# Reshaping a minibinder against a Mesonia dehydratase

The target was 3-hydroxyacyl-[acyl-carrier-protein] dehydratase from Mesonia, or possibly one domain of it. Its binding site combined hydrophobic helix and loop surfaces with a polar rim and exposed backbone.

Target sequence: MLLHQFTSLISEQKETNSLTSVLKINANHEIFEGHFPGQPVTPGVVLIQLFKEEAERFYSKSFKIEQTNQAKFLAVVNPQENNEIELQSVFLEKEDQIQLTGKALQKNNVVLKLKLILKPL

Starting binder, 67 residues: QEDEEEEEEIERQLVNEALSILKKLSKKSKKTRRSAFTFFSKLVRDIFHSSKISEEFEDKAEEILNQ

A model of the two together, with the target as the first chain:
């Protein structure tokens, strides 16, 4: 998985068609070195990749993203302010694709909503 | 068509954010510059299967590396 060393899994709760995970973000990761102290910003492409990797853990398969739909970045994810993020993923299987509806939260605040269309590799 | 345009706008926003971060990291050191390029190139390639947006990112990222 691409984001090795970026996050660690704290907990997960798997249901039939959903996965809720709590991740700890490594605030000392190299990608944050270009920011002013106290103001690192987790890139949107990283947040999207985290949801793809949730699907890969849930299904034990590799996927590619065909589409990123309805993405709304509602708050900045600063891991020096809060290094825990909750990812809620709901999966719908359609033919040869998986639709992931995702929400990311920090301390009960929704920071990202999105929908991904995934295909197996 | 509107959904496709909205998706492309989101993808461009994400690519521009990644390029901005890469530009800042590239000023830190040669090692940091190379690591950031590898990290974002792989992410953008994996996330944006569309060749147009991925190629735009890679072209601009190479310009940053050659400065």

The binder's first helix lay along target G34, H35, P43, G44, A71 and F73. Its second covered target L2, L3, I31, V45, V46, I48, Q49 and I65. Every structure and outcome below was computed, and none was measured in an assay.

## S35A

S35A made no appreciable difference in silico. Serine and alanine, on the second helix, both only grazed target E30, so the hydroxyl apparently contributed little here. The starting design remained the running best.

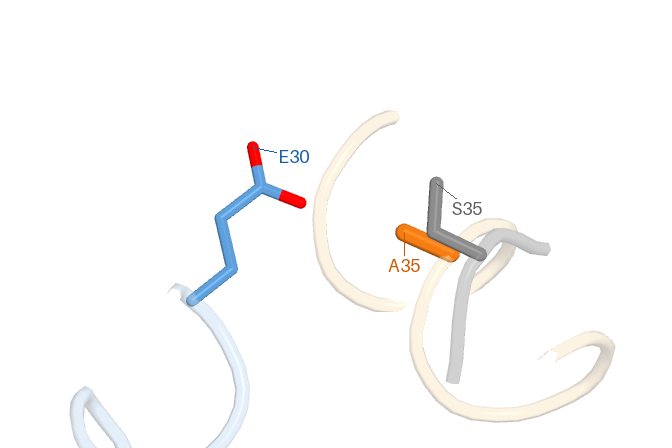
S35A beside target E30, with the old side chain gray, the new one orange and target residues blue. The close-ups each come from a single predicted structure, whose polar contacts are dashed; the description keeps to bonds found in a majority of the models.

## K28L + D46Y

With K28L + D46Y, the modelled interaction got weaker. Binder L28, in the connecting loop, packed against target E33. On the second helix, Y46 settled on target L2, whereas aspartate had brushed L2, Q49, K52 and I65. Both substitutions removed charges near oppositely charged target residues, a possible cost, and neither was kept.

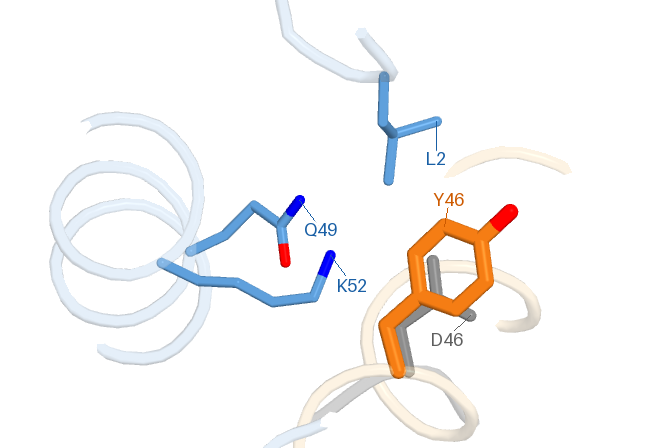
D46Y with target L2, Q49 and K52.

## I10Y + F48V

The I10Y + F48V mutant underperformed in silico and was dropped. Tyrosine preserved the first helix's contact with target A71, but valine, in the loop after the second helix, lost phenylalanine's contact with target V45. That loss may have outweighed extra packing along the first helix, though the bulkier tyrosine could also have been responsible.

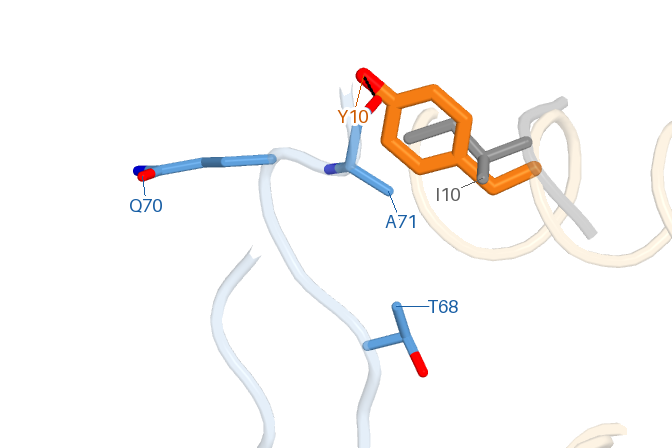
I10Y with target T68, Q70 and A71.

## V44I

V44I strengthened the modelled interaction. Valine on the second helix had made no lasting target contact, while isoleucine, one carbon longer, just reached target V45, plausibly extending the hydrophobic interface. Elsewhere, binder E6 gained packing and a backbone hydrogen bond at target Q70, and binder L25 left target I31. This mutant became the running best.

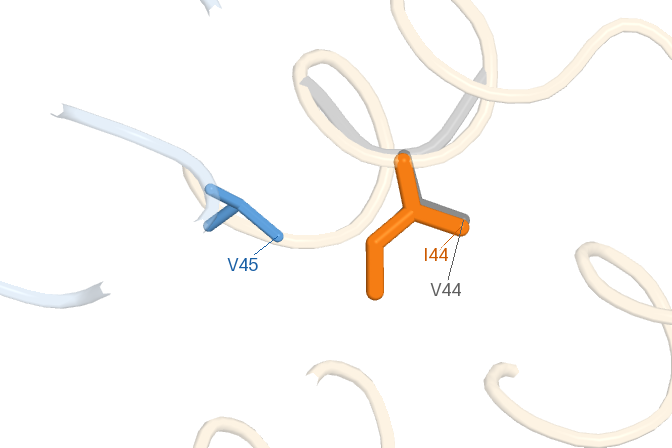
V44I beside target V45.

## E6K + H49S

E6K + H49S underperformed the running best in silico. Lysine lost the hydrogen bond and packing that binder E6 had made with target Q70. In the loop at binder position 49, histidine had skimmed target I65 and E66, and serine skimmed K64 and I65. The lost bond was one possible cause, and the pair was discarded.

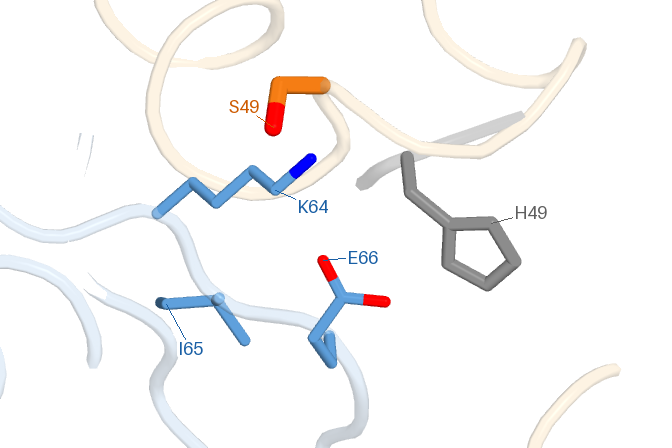
H49S with target K64, I65 and E66.

## A36V + I47V

The modelled interaction grew stronger with A36V + I47V, both on the second helix. Alanine had lacked a stable contact, but valine reached target E30 and I31. Binder V47 retained isoleucine's packing on target V45, I48 and I65 and added Q49. Filling one space while trimming elsewhere may have seated the helix better. Both substitutions were carried forward.

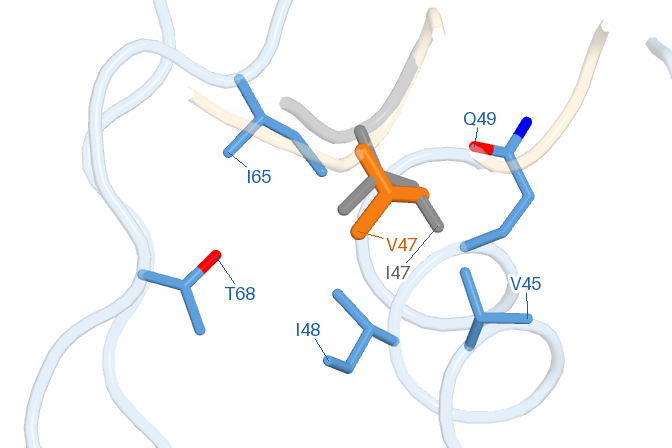
I47V among target V45, I48, Q49, I65 and T68.

## S35N + L43V + F48L

S35N + L43V + F48L outperformed the running best in silico and replaced it. Asparagine kept a hydrogen bond that serine had by now formed with target E30, and added packing there. Binder V43 held target L2, V45 and Q49 but gave up V46, while L48 grazed target V45 as phenylalanine had.

Neighbouring residues also engaged: binder L14 packed on target I48, binder I44 on target V45, and binder D46 hydrogen-bonded to target Q49. Smaller side chains may have let the helices settle closer, but no substitution could be credited alone.

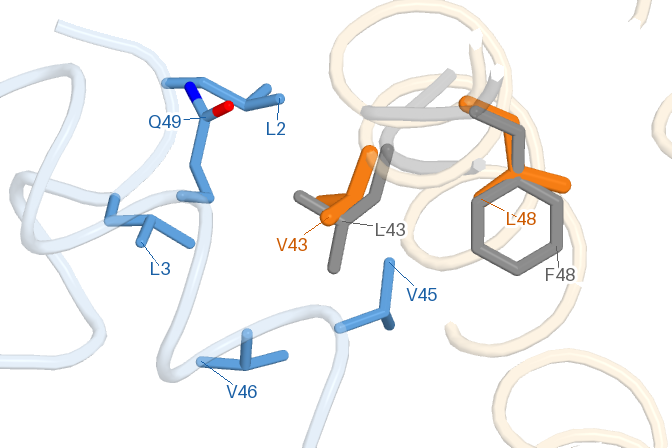
L43V and F48L with target L2, L3, V45, V46 and Q49.

## L25N + N35K + L48T

L25N + N35K + L48T made the modelled interaction much weaker. On the first helix, binder N25 traded leucine's packing on target E33 and G34 for a hydrogen bond to the G34 backbone. Binder K35 lost the bond to target E30 despite its complementary charge, and binder T48 lost touch with the target. The new bond apparently could not offset these losses, and the running best stood.

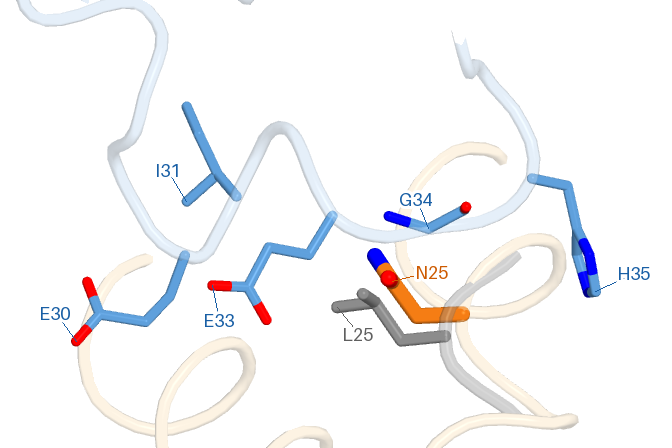
L25N with target E30, I31, E33, G34 and H35.

## E2A + K31R + F40L

E2A + K31R + F40L left the modelled interaction essentially unchanged and was not adopted. Binder positions 2 and 31 had no persistent target contact before or after. On the second helix, L40 packed on target I31 instead of P43 and V45, while binder F39 picked up target F6. One set of hydrophobic contacts seemed to compensate for another.

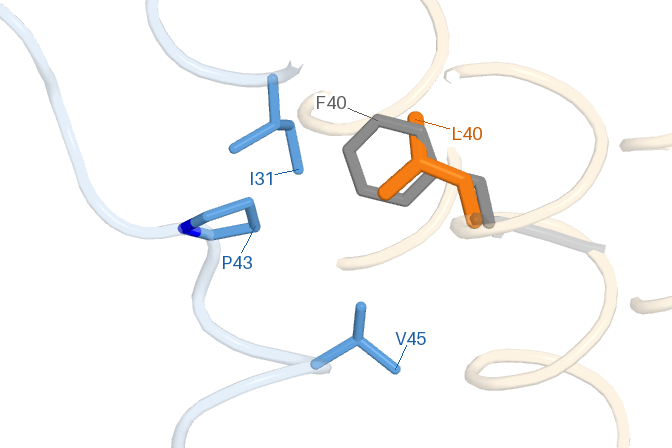
F40L with target I31, P43 and V45.

## K24M + T32D

K24M + T32D underperformed in silico and was set aside. Methionine added target H35 to lysine's contact with G34. Early in the second helix, threonine had brushed target E30 and E33, and aspartate now placed a negative charge near E33. Binder N35 also lost its hold on target E30. Repulsion from this acidic patch was a plausible explanation.

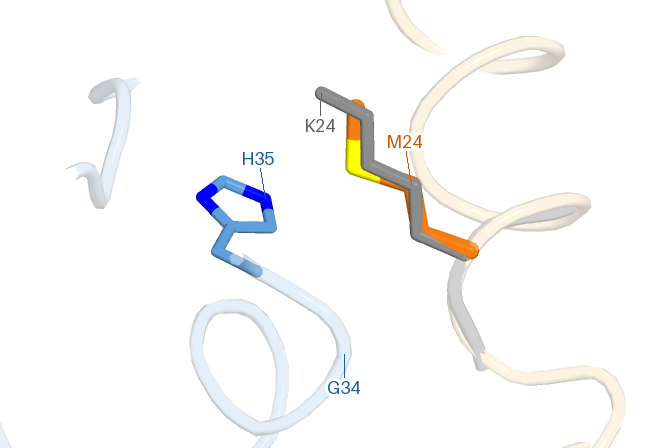
K24M beside target G34 and H35.

## E7R + F40L

E7R + F40L performed on a par with the running best in silico, so neither was retained. Glutamate on the first helix had packed on target Q67 and hydrogen-bonded to the T68 backbone. Arginine kept the packing and bonded to Q67 instead, suggesting that either long polar side chain could serve. Binder L40 again shifted to target I31.

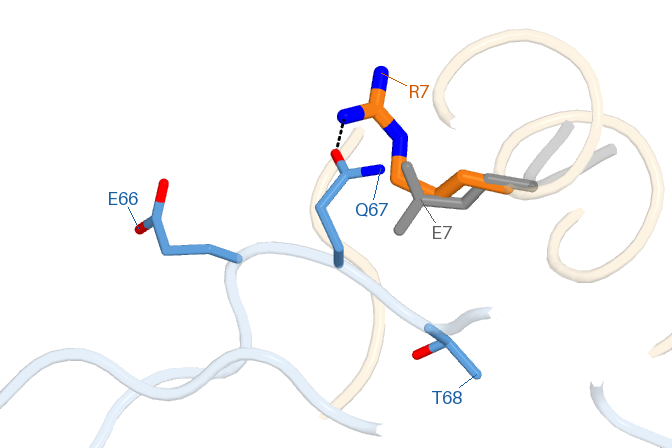
E7R with target E66, Q67 and T68.

## R33K

The modelled interaction held steady with R33K. Neither side chain on the second helix contacted the target consistently, and the positive charge was conserved, so little change was to be expected. The running best kept arginine.

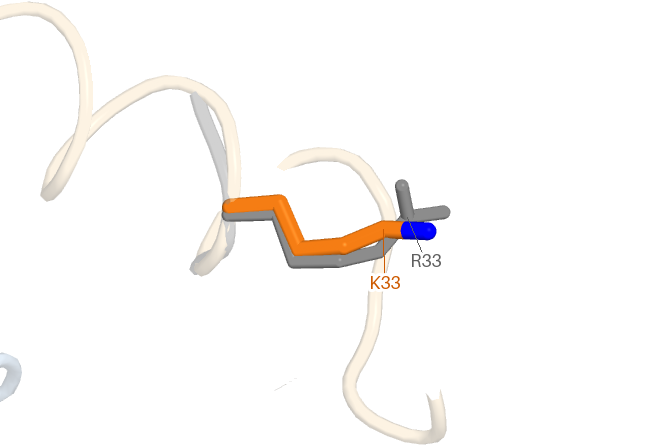
R33K, with no target residue near enough to be drawn.

## V43A

V43A weakened the modelled interaction. Valine had spanned target L2, V45 and Q49, but alanine reached only V45, and binder I44 lost its packing there too. Shortening leucine to valine had been part of an improvement, yet a lone methyl group probably left this space underfilled. Valine stayed.

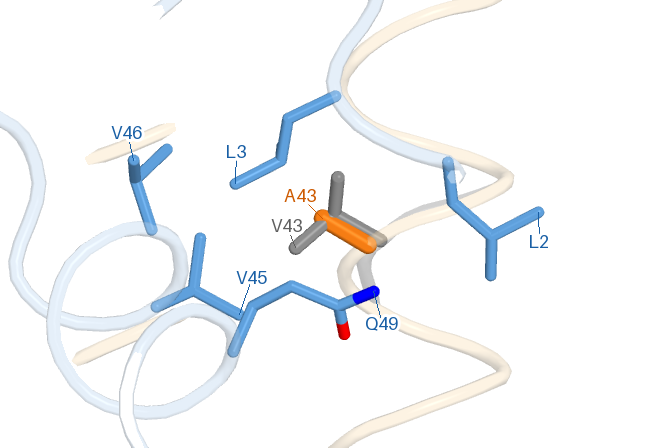
V43A with target L2, L3, V45, V46 and Q49.

## E7H + I10S + T32H

The E7H + I10S + T32H mutant underperformed in silico and was not kept. Binder H7 lost glutamate's contacts apart from a light touch on target T68, and binder S10 no longer held target A71. Binder H32 packed on target E30 and E33 and bonded to the E30 backbone, while binder K28 formed a salt bridge with E33. However, binder L25, N35 and V47 each lost packing, so the local gains may have come at the expense of overall fit.

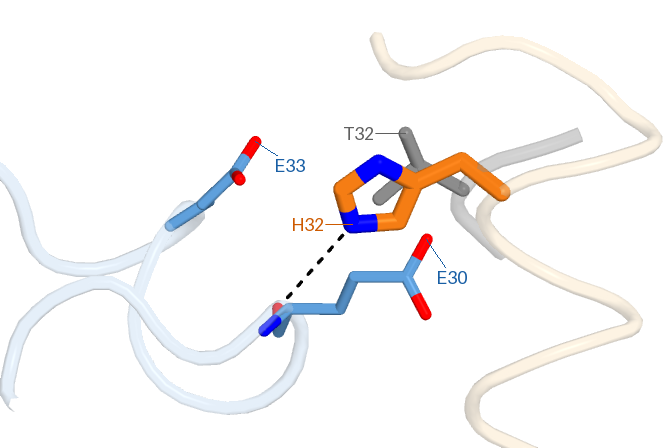
T32H beside target E30 and E33.

## E7R + D46N

E7R + D46N neither outperformed nor underperformed in silico. Arginine this time only skimmed target E66 and Q67. Asparagine gave up binder D46's hydrogen bond to target Q49 and salt bridge with K52, leaving glancing contacts. These polar links thus appeared dispensable, although the contacts did not explain why losing them cost nothing evident. The running best was unchanged.

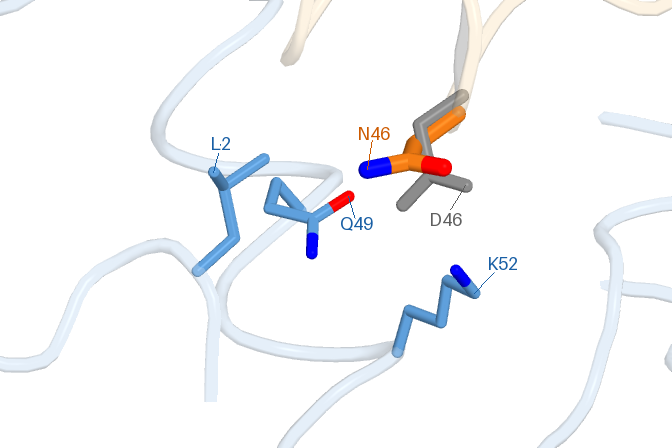
D46N with target L2, Q49 and K52.

## K24A

K24A had little effect on the modelled interaction and was not carried forward. Alanine packed on target G34 as lysine had, while binder T32 gained packing and a hydrogen bond at target E30. The contact with glycine seemed to need only the base of the side chain.

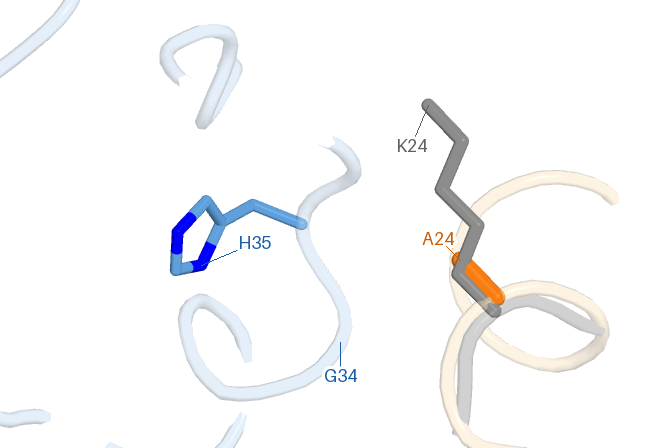
K24A beside target G34 and H35.

## E6M + L25D + K42R

E6M + L25D + K42R underperformed by a wide margin in silico and was discarded. Binder position 6 lacked a stable contact with either residue, and R42 packed on target L2 as lysine had. Binder D25, however, kept only faint contact with target E33 and G34, and binder V47 lost target V45 and I65. Replacing leucine with an acid beside a glutamate was the likeliest cause, though it was not tested alone.

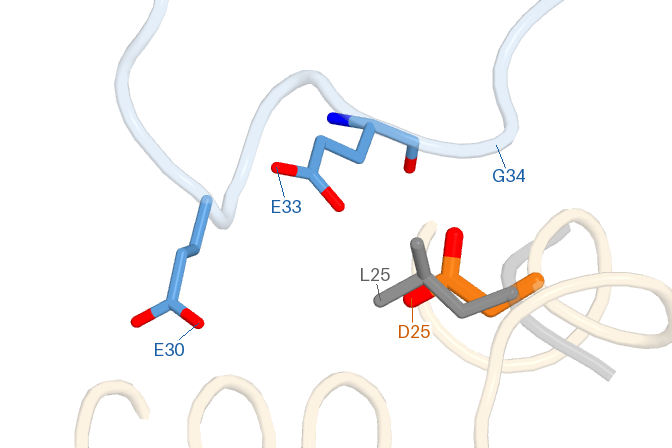
L25D with target E30, E33 and G34.

## F39V + K42M + D46L

The modelled interaction became far weaker with F39V + K42M + D46L, all on the second helix. Phenylalanine had spanned target L3, H29, I31 and V46, whereas valine reached only I31. Binder M42 loosened from target L2, and binder L46 exchanged its polar links for packing on L2. The first helix lost contacts too. Removing the ring probably emptied a hydrophobic pocket, although the other substitutions may have contributed. None was kept.

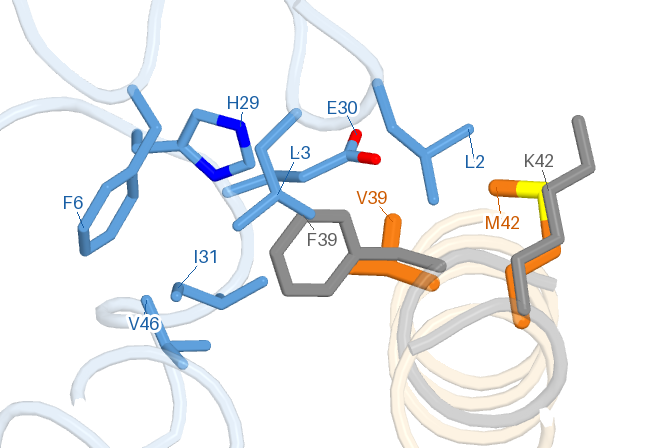
F39V and K42M with target L2, L3, F6, H29, E30, I31 and V46.

## V47L + L48F

V47L + L48F sharply underperformed in silico and was dropped. Binder L47 kept target V45, I48 and Q49 but lost I65. Binder F48 packed more firmly on target V45, yet binder E7, L14 and I44 all lost packing. Since earlier designs had accommodated F48, leucine's different branching, or the combined bulk, may have disturbed the fit.

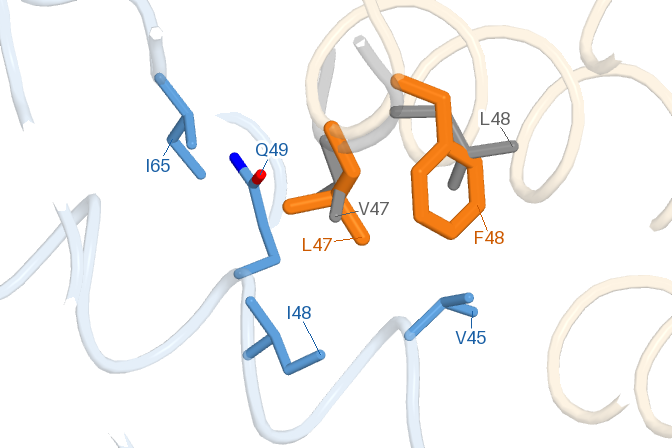
V47L and L48F with target V45, I48, Q49 and I65.

## The final design and what the target favored

The best design overall carried S35N + A36V + L43V + V44I + I47V + F48L. It far outperformed the starting binder in silico, and its interface was predicted with confidence.

Final sequence: QEDEEEEEEIERQLVNEALSILKKLSKKSKKTRRNVFTFFSKVIRDVLHSSKISEEFEDKAEEILNQ

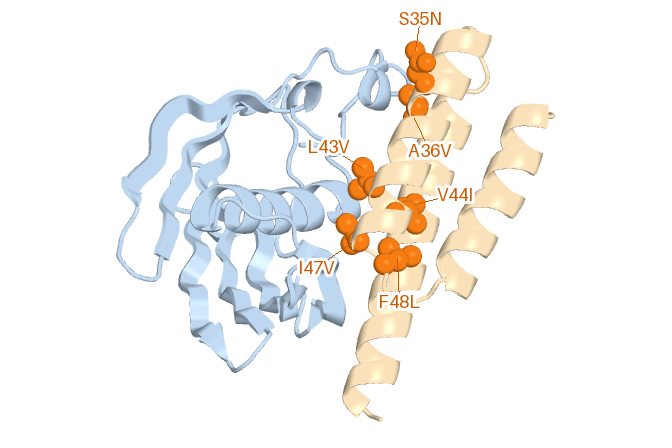
The whole final complex, with the target pale blue, the binder pale orange and side chains that differ from the start as orange spheres.

The predictions favored a closely fitted hydrophobic face on the second helix. Binder F39 supplied a ring against target L3, H29, I31 and V46. Around target V45, the preferred set was valine at binder positions 43 and 47, isoleucine at 44 and leucine at 48, with phenylalanine or leucine at 40. Binder N35 and V36 covered target E30 and I31. Only V44I improved the prediction as a single substitution, so the other gains belonged to combinations.

On the first helix, binder I10, L14, I21 and L25 provided nonpolar packing from target A71 to G34, and binder E17 bonded to the target G44 backbone. Positions 14, 17 and 21 were never varied. The binder's edges were more forgiving, accepting arginine at 7, alanine at 24 and asparagine at 46.

The predictions argued against alanine at binder position 43. Less certainly, because the substitutions came in groups, they disfavored polar residues at 25, shrinking F39, acids near target E33, large hydrophobic residues at 46, and leucine at 47 beside phenylalanine at 48.